Interviewer: What is the target, and what are we starting from? I have these sequences.

Target: MLLKDYPFIADENIPPLVVSFLRSIGTDVFDIKEEGMASTSDASIIELAIDKARVILTQDSDFGTLFFKKNIRPIGIIYIRPGHVRSTDLIKLLTILLEKELDVKVPFIIVAELMPDKVKVRVREM

Starting nanobody: QVQLVESGGGLVQAGGSLRLSCAASGSISNIKMRGWYRQAPGKQRELVAAISGRGSISYADSVKGRFTLSRDNAKNTVYLQMNSLKPEDTAVYYCNVVKGNSYWGQGTQVTVSS

The two are predicted to dock like this:
């Protein structure tokens, strides 16, 4: 399954413009900010992602720790680094990432890093 | 808006086979993903197999090579063929549809005896 085929849940650190962009290219995104859940803990977001059958999209690296320590198994987590970059940089990164044909095993952790001249993608399989 | 009817669960000996069915009805155009999850006692619900709207299939590593997900678009039904069943496959199996919201079936029990 391609990454673009998965439905996502975007944590509070994903800007509204990025969510709008993803929806404009046909990606199904549940945005926790739109549901009034912006202060939801990382552990609760993982449980929500399991409940909603969605891949977590985040700029925060703390989800990986919960995945490994608590053996909680969402479909997958996509980390974007560095955190707190501008919306235009996130859109560029996601455009590049979602065009990649990655063969990933479920459950997965993907780390996408915005570099000066490329997007570096690492897959952490369990 | 989406109703899901699961069938095909039951009791089977280790090494045996079962086929699960999930029929979807209601507002079922443009489904983004559908598939099967399972939940064993004391564990979180986990993905077993999923198919995208484009027909791409993903399997959990624990079932790959033993389970086969298929789709019949005319009947709006997905099937999970479960072969070489192990006691570790014992769980309630849930059908899922993602279309804006996430919709779940009521679950069907699969019990694999040793």
């Amino acid at each position: 399954m391609l990454l673009k085929d998965y439905p996502f849940i975007a944590d509070e650190n994903i800007p509204p413009l990025v969510v709008s962009f993803l929806r404009s290219i046909g990606t199904d995104v549940f945005d926790i900010k739109e549901e009034g859940m912006a202060s939801t803990s990382d552990a609760s977001i993982i449980e929500l992602a399991i409940d909603k059958a969605r891949v977590i999209l985040t700029q925060d690296s703390d989800f990986g720790t919960l995945f490994f320590k608590k053996n909680i198994r969402p479909i997958g987590i996509i980390y974007i680094r560095p955190g707190h970059v501008r919306s235009t940089d996130l859109i560029k990164l996601l455009t590049i990432l979602l065009e990649k044909e990655l063969d990933v095993k479920v459950p997965f952790i993907i780390v996408a890093e915005l570099m000066p001249d490329k997007v570096k993608v690492r897959v952490r399989e369990m | 808006q989406v109703q899901l009817v699961e069938s095909g669960g039951g009791l089977v000996q280790a090494g045996g086979s079962l086929r699960l069915s999930c029929a979807a009805s209601g507002s079922i155009s443009n489904i983004k993903m559908r598939g099967w999850y399972r939940q064993a006692p004391g564990k979180q619900r986990e993905l077993v197999a999923a198919i995208s709207g484009r027909g791409s299939i993903s399997y959990a590593d624990s079932v790959k090579g033993r389970f086969t997900l298929s789709r019949d678009n005319a009947k709006n039904t997905v099937y999970l063929q479960m072969n070489s069943l192990k006691p570790e496959d014992t769980a309630v199996y849930y059908c899922n549809v993602v279309k804006g919201n996430s919709y779940w079936g009521q679950g069907t029990q699969v019990t694999v005896s040793s």

Designer: The target is a DUF5615 family PIN-like protein from an unclassified Telluribacter, possibly just one domain. Every structure and outcome here comes from prediction, with no affinity measured. Numbering runs sequentially along each chain, without an antibody scheme.

Interviewer: Where is the site?

Designer: The nanobody's CDR1 and CDR2 meet the target's N-terminal stretch, including M1, D5, Y6 and P7. CDR3 reaches target D28, K52 and R54, and the framework meets A53, I75, K105 and V106. Each trial changes the nanobody and is compared with the reference, the best design so far.

Interviewer: What does K99Q do in CDR3?

Designer: Predicted affinity is essentially unchanged, so the reference stays. K99 only grazes target D28, and glutamine finds no steady partner, suggesting this charge contributes little. The binder's G100 loses its backbone hydrogen bond to D28, while its Y37 gains contact with target I75.

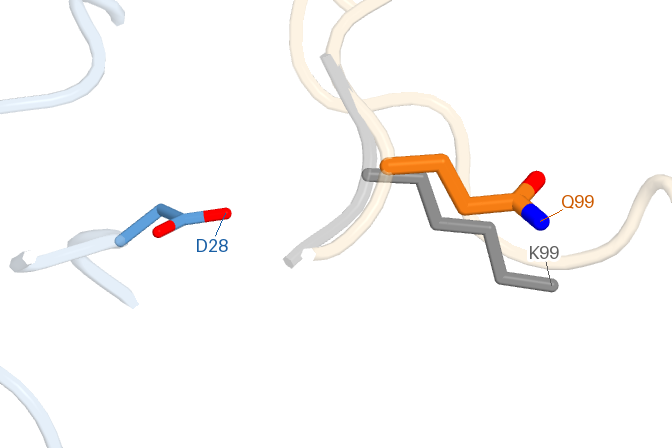
K99Q near target D28, with the old side chain gray, the new one orange and target residues blue. The close-ups each come from a single predicted structure, whose polar contacts are dashed; the description keeps to bonds found in a majority of the models.

Interviewer: And I57T in CDR2?

Designer: Computed binding holds level, and the change is dropped. Isoleucine brushes target M1. With threonine the two backbones form a hydrogen bond, to no evident benefit.

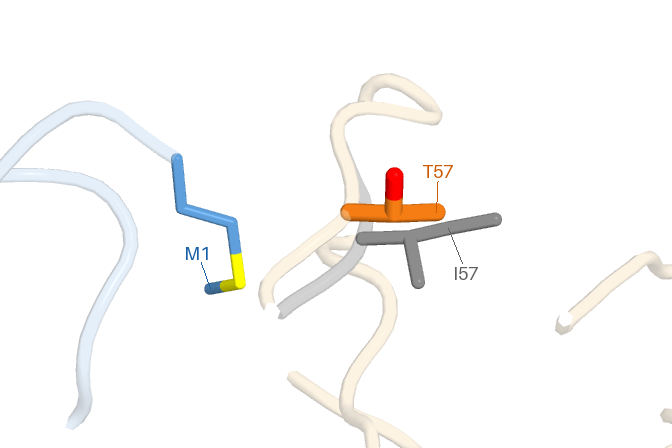
I57T beside target M1.

Interviewer: What about its neighbor, S58A?

Designer: Predicted affinity rises, making this the reference. Serine rests against target M1 and hydrogen-bonds to Y6; alanine keeps only the M1 contact. A small nonpolar group may suit the methionine better than a hydroxyl, which is costly to pull out of water.

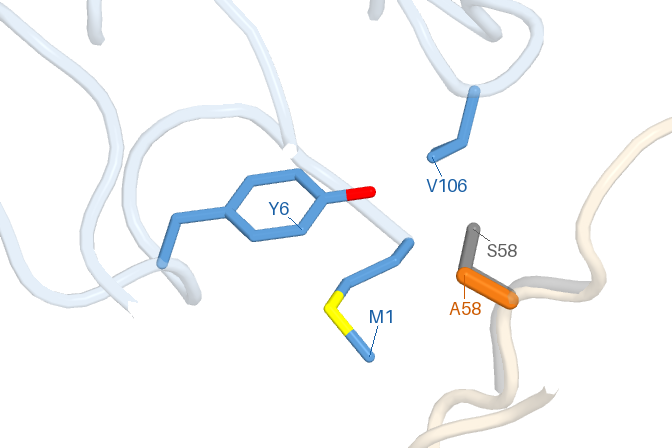
S58A with target M1, Y6 and V106.

Interviewer: How does S102T fare in CDR3?

Designer: It is predicted to strengthen binding and joins S58A in the reference. Both residues lie against target K52 and hydrogen-bond to its backbone. Elsewhere, binder D61 gains contact with target K105, and binder K32 loses contact with P7. Threonine's branching might steady the loop, but the local contacts don't explain the gain.

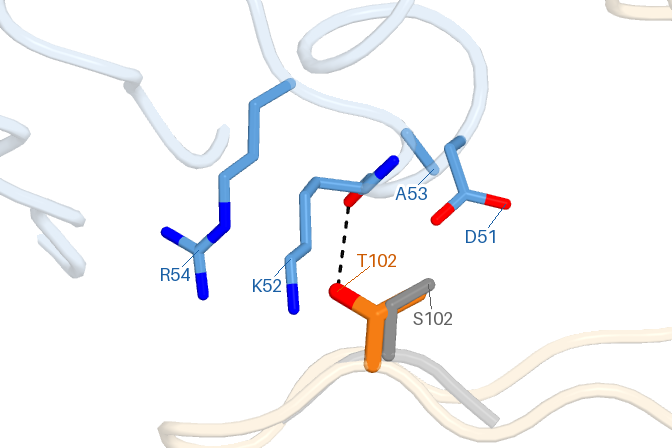
S102T with target D51, K52, A53 and R54.

Interviewer: What happens with K32L in CDR1?

Designer: Computed binding goes down, so lysine stays. It hydrogen-bonds to the backbone of target G26 and lies against D28. Leucine touches P7 and D28 but cannot supply that bond, and probably makes a poorer neighbor for an acidic residue.

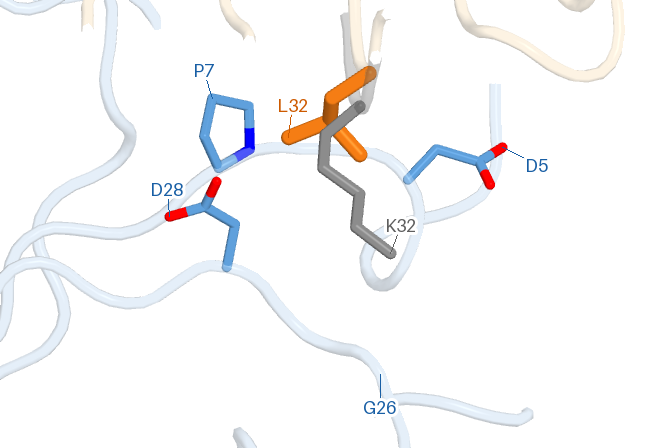
K32L with target D5, P7, G26 and D28.

Interviewer: And M33R, next door?

Designer: Predicted affinity falls sharply, and the change is rejected. Methionine nestles against target M1, Y6 and P7, whereas the arginine variant cannot be placed reliably on the target. This largely nonpolar patch probably accommodates a bulky charge poorly.

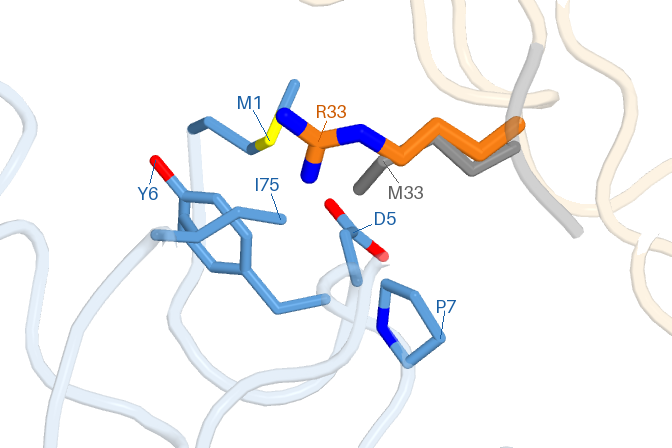
M33R with target M1, D5, Y6, P7 and I75.

Interviewer: What about R34M, also in CDR1?

Designer: Predicted affinity stays about the same, as neither residue holds a target contact. Binder Y37 and A58 pick up target I75 and Y6, respectively, while framework Q44 loses the hydrogen bond it makes to target E47 in the reference. Arginine remains.

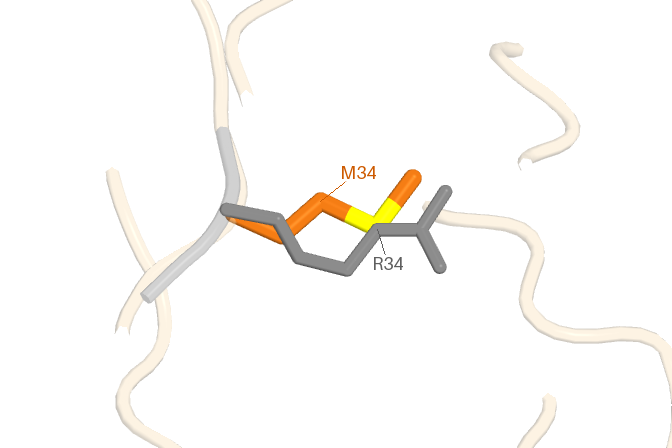
R34M, with no target residue near enough to draw.

Interviewer: Back in CDR2, what does I57P do?

Designer: It is computed to be unfavorable and is discarded. The light touch on target M1 disappears, and binder S56 and A58 stop packing against it too. The Q44 bond to target E47 also goes, though binder S52 gains a hydrogen bond to D5, and S56 a backbone one to M1. Since threonine is tolerated, proline's constrained backbone may be disturbing the fit around M1.

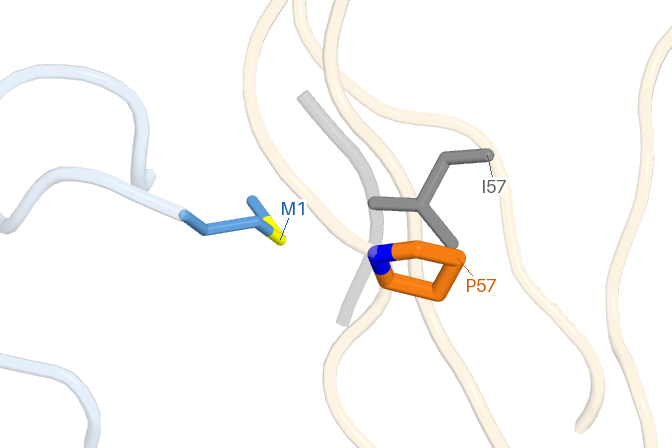
I57P beside target M1.

Interviewer: And Y59R in the same region?

Designer: Computed binding hardly moves, so tyrosine stays. Either residue only skims target V106, which may be why such different chemistry passes. The shifts at binder Y37, A58 and Q44 match those with R34M.

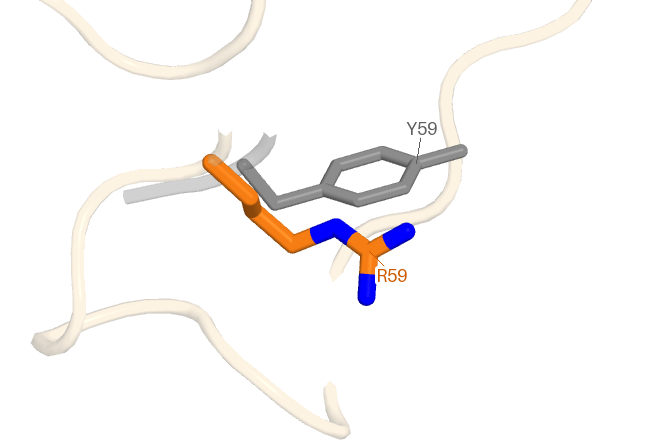
Y59R, with no target residue close enough to show.

Interviewer: What comes of N96S in CDR3?

Designer: There is no clear change in predicted affinity, and the reference stands. Asparagine's faint contact with target A53 disappears with serine. Binder M33 also loses contact with target Y6, and Q44 its bond to E47.

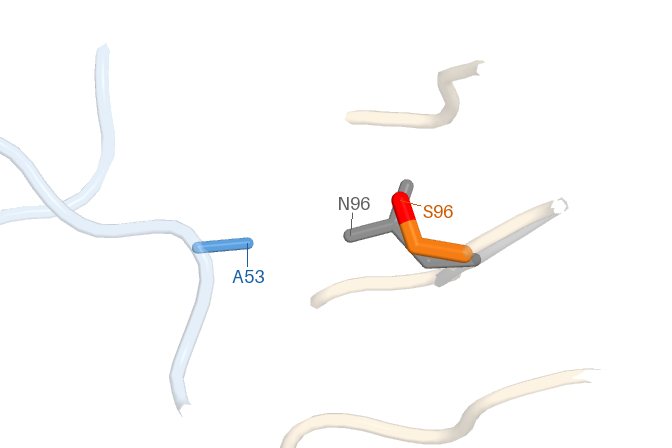
N96S near target A53.

Interviewer: How about G100S, further along that loop?

Designer: It is predicted to weaken binding, so glycine is retained. Glycine's backbone hydrogen-bonds to target D28 and R54; serine keeps only the R54 bond. K99Q loses the D28 bond without penalty, so that alone seems insufficient. The loop may need glycine's compactness or backbone freedom.

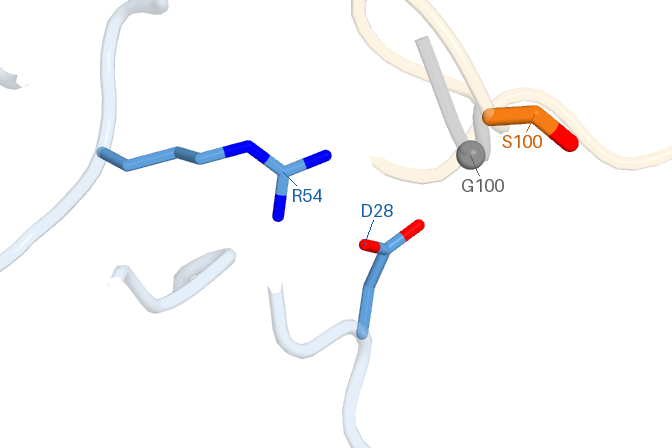
G100S with target D28 and R54.

Interviewer: What does M33I do in CDR1?

Designer: Predicted affinity is far lower, and methionine stays. No dependable binding arrangement emerges to replace its fit against target M1, Y6 and P7. Isoleucine is nonpolar too, so with arginine also disfavored, the patch seems to need methionine's slender, flexible shape as well as its hydrophobicity.

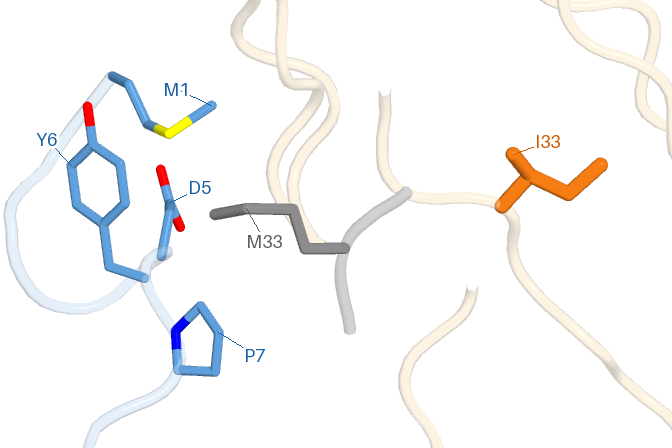
M33I laid onto the earlier design's pose, with target M1, D5, Y6 and P7.

Interviewer: And R54N in the nanobody's CDR2?

Designer: It is computed to be about neutral and isn't kept. Arginine's salt bridge and packing with target D5 give way to a hydrogen bond, so the charge looks dispensable. Binder Y37 gains contact with target I75, while Q44 loses its bond to E47.

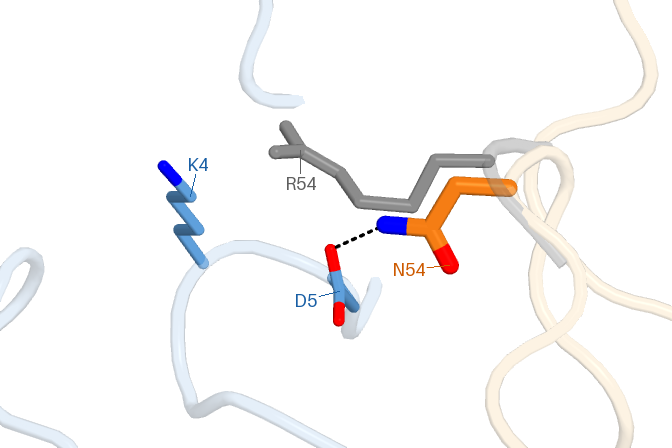
Binder R54N with target K4 and D5.

Interviewer: What about K99R in CDR3?

Designer: Predicted affinity is much the same, leaving the reference in place. Arginine preserves the charge and, like lysine, only grazes target D28.

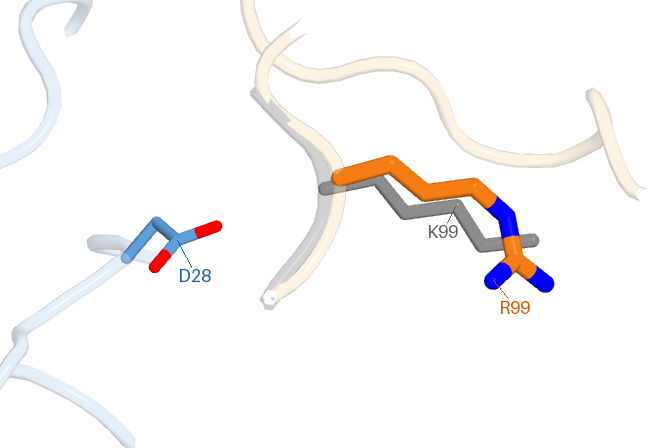
K99R near target D28.

Interviewer: And N96G in that loop?

Designer: Computed binding goes up, and the change enters the reference. Glycine gives up asparagine's slight contact with target A53, while binder S56 gains a hydrogen bond to D5. Serine also loses the A53 contact without benefit, so glycine may let the binder settle differently, though the contacts leave the cause uncertain.

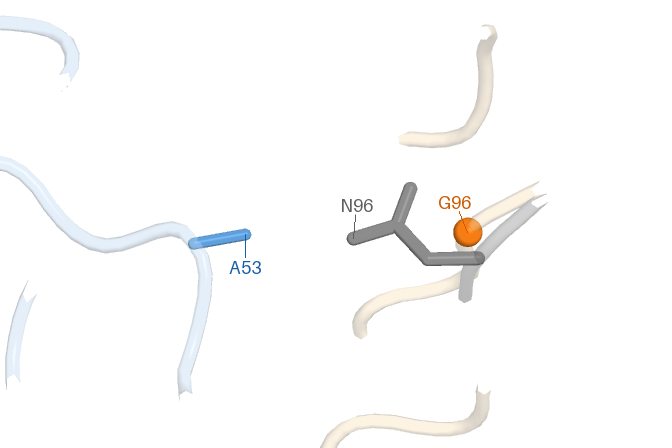
N96G near target A53.

Interviewer: What does T102A do to that design?

Designer: Predicted affinity holds roughly steady, and threonine stays. Alanine still lies against target K52 but loses the hydrogen bond to its backbone, and binder G100 loses its bond to D28. The hydroxyl therefore looks optional, and threonine's advantage over serine may involve nonpolar contact or loop shape.

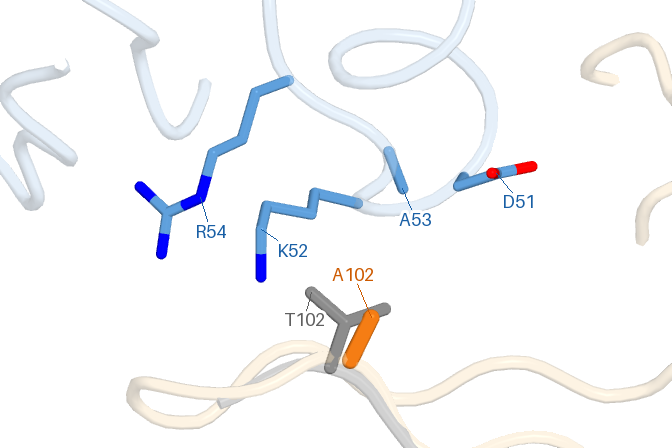
T102A with target D51, K52, A53 and R54.

Interviewer: How does K99R fare with G96 present?

Designer: Again, computed binding is about level, and lysine remains. Contact with target D28 is marginal either way, and binder Q44 loses its bond to target E47.

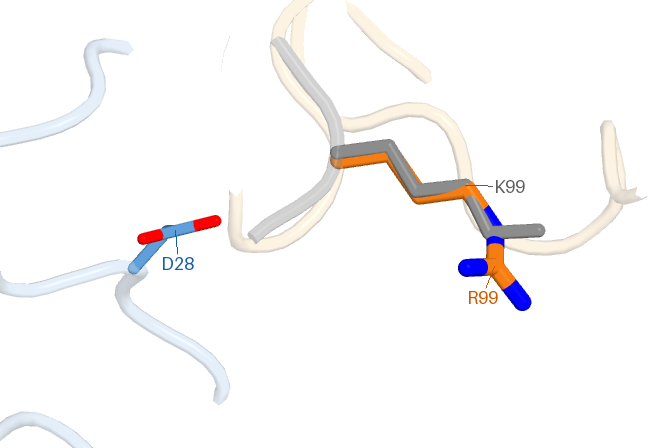
K99R in the G96 background, near target D28.

Interviewer: And R54Y in the nanobody's CDR2?

Designer: Predicted affinity shows no real shift, so it isn't adopted. The salt bridge to target D5 becomes a glancing touch. Together with asparagine, this suggests the position needs neither a charge nor a firm hold on D5.

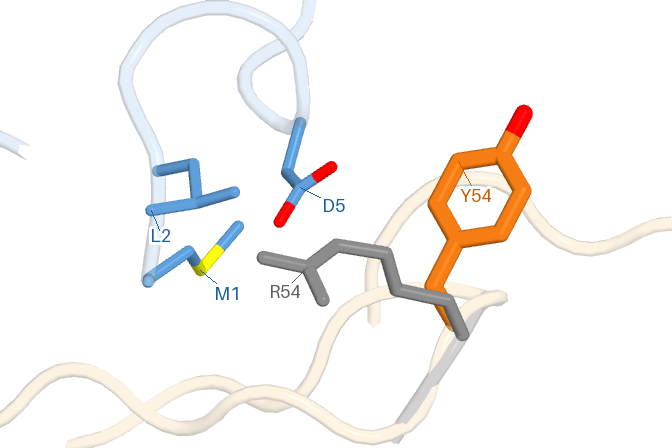
Binder R54Y with target M1, L2 and D5.

Interviewer: Which design comes out best overall?

Designer: The one carrying S58A+S102T+N96G. Its predicted affinity is much higher than the start's, and its interface is modelled with confidence.

Final nanobody: QVQLVESGGGLVQAGGSLRLSCAASGSISNIKMRGWYRQAPGKQRELVAAISGRGSIAYADSVKGRFTLSRDNAKNTVYLQMNSLKPEDTAVYYCGVVKGNTYWGQGTQVTVSS

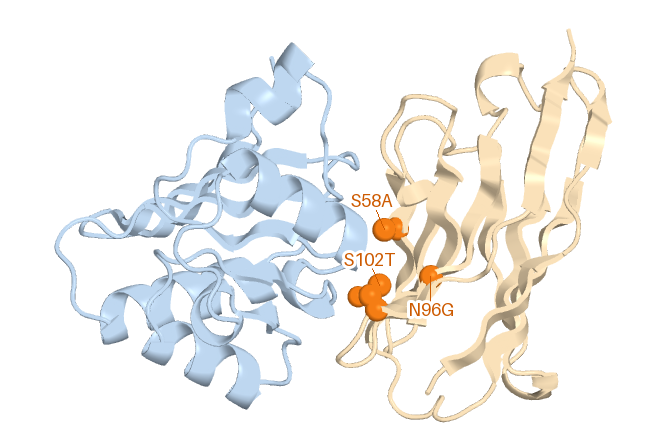
The final complex, with the target pale blue, the binder pale orange and side chains differing from the start as orange spheres.

Interviewer: So what does this target want from a binder?

Designer: Around target M1, Y6 and P7, the predictions favor a flexible methionine at binder position 33 and a small, nonpolar alanine at 58. They favor lysine at 32, beside target G26 and D28. In CDR3 they prefer glycine at 96 and 100, and threonine at 102 against target K52, with alanine comparable.

The binder's V98 on target P7, Y37 and W104 on A53, and L47 on I75 and V106 add nonpolar contact, though no trial varies them. Binder positions 34, 54, 59 and 99 tolerate the replacements tried without gaining from them.

The predictions argue most strongly against arginine or isoleucine at binder position 33, and also against leucine at 32, proline at 57 and serine at 100. Overall, they appear to favor close fit and a suitable backbone over extra hydrogen bonds or charges.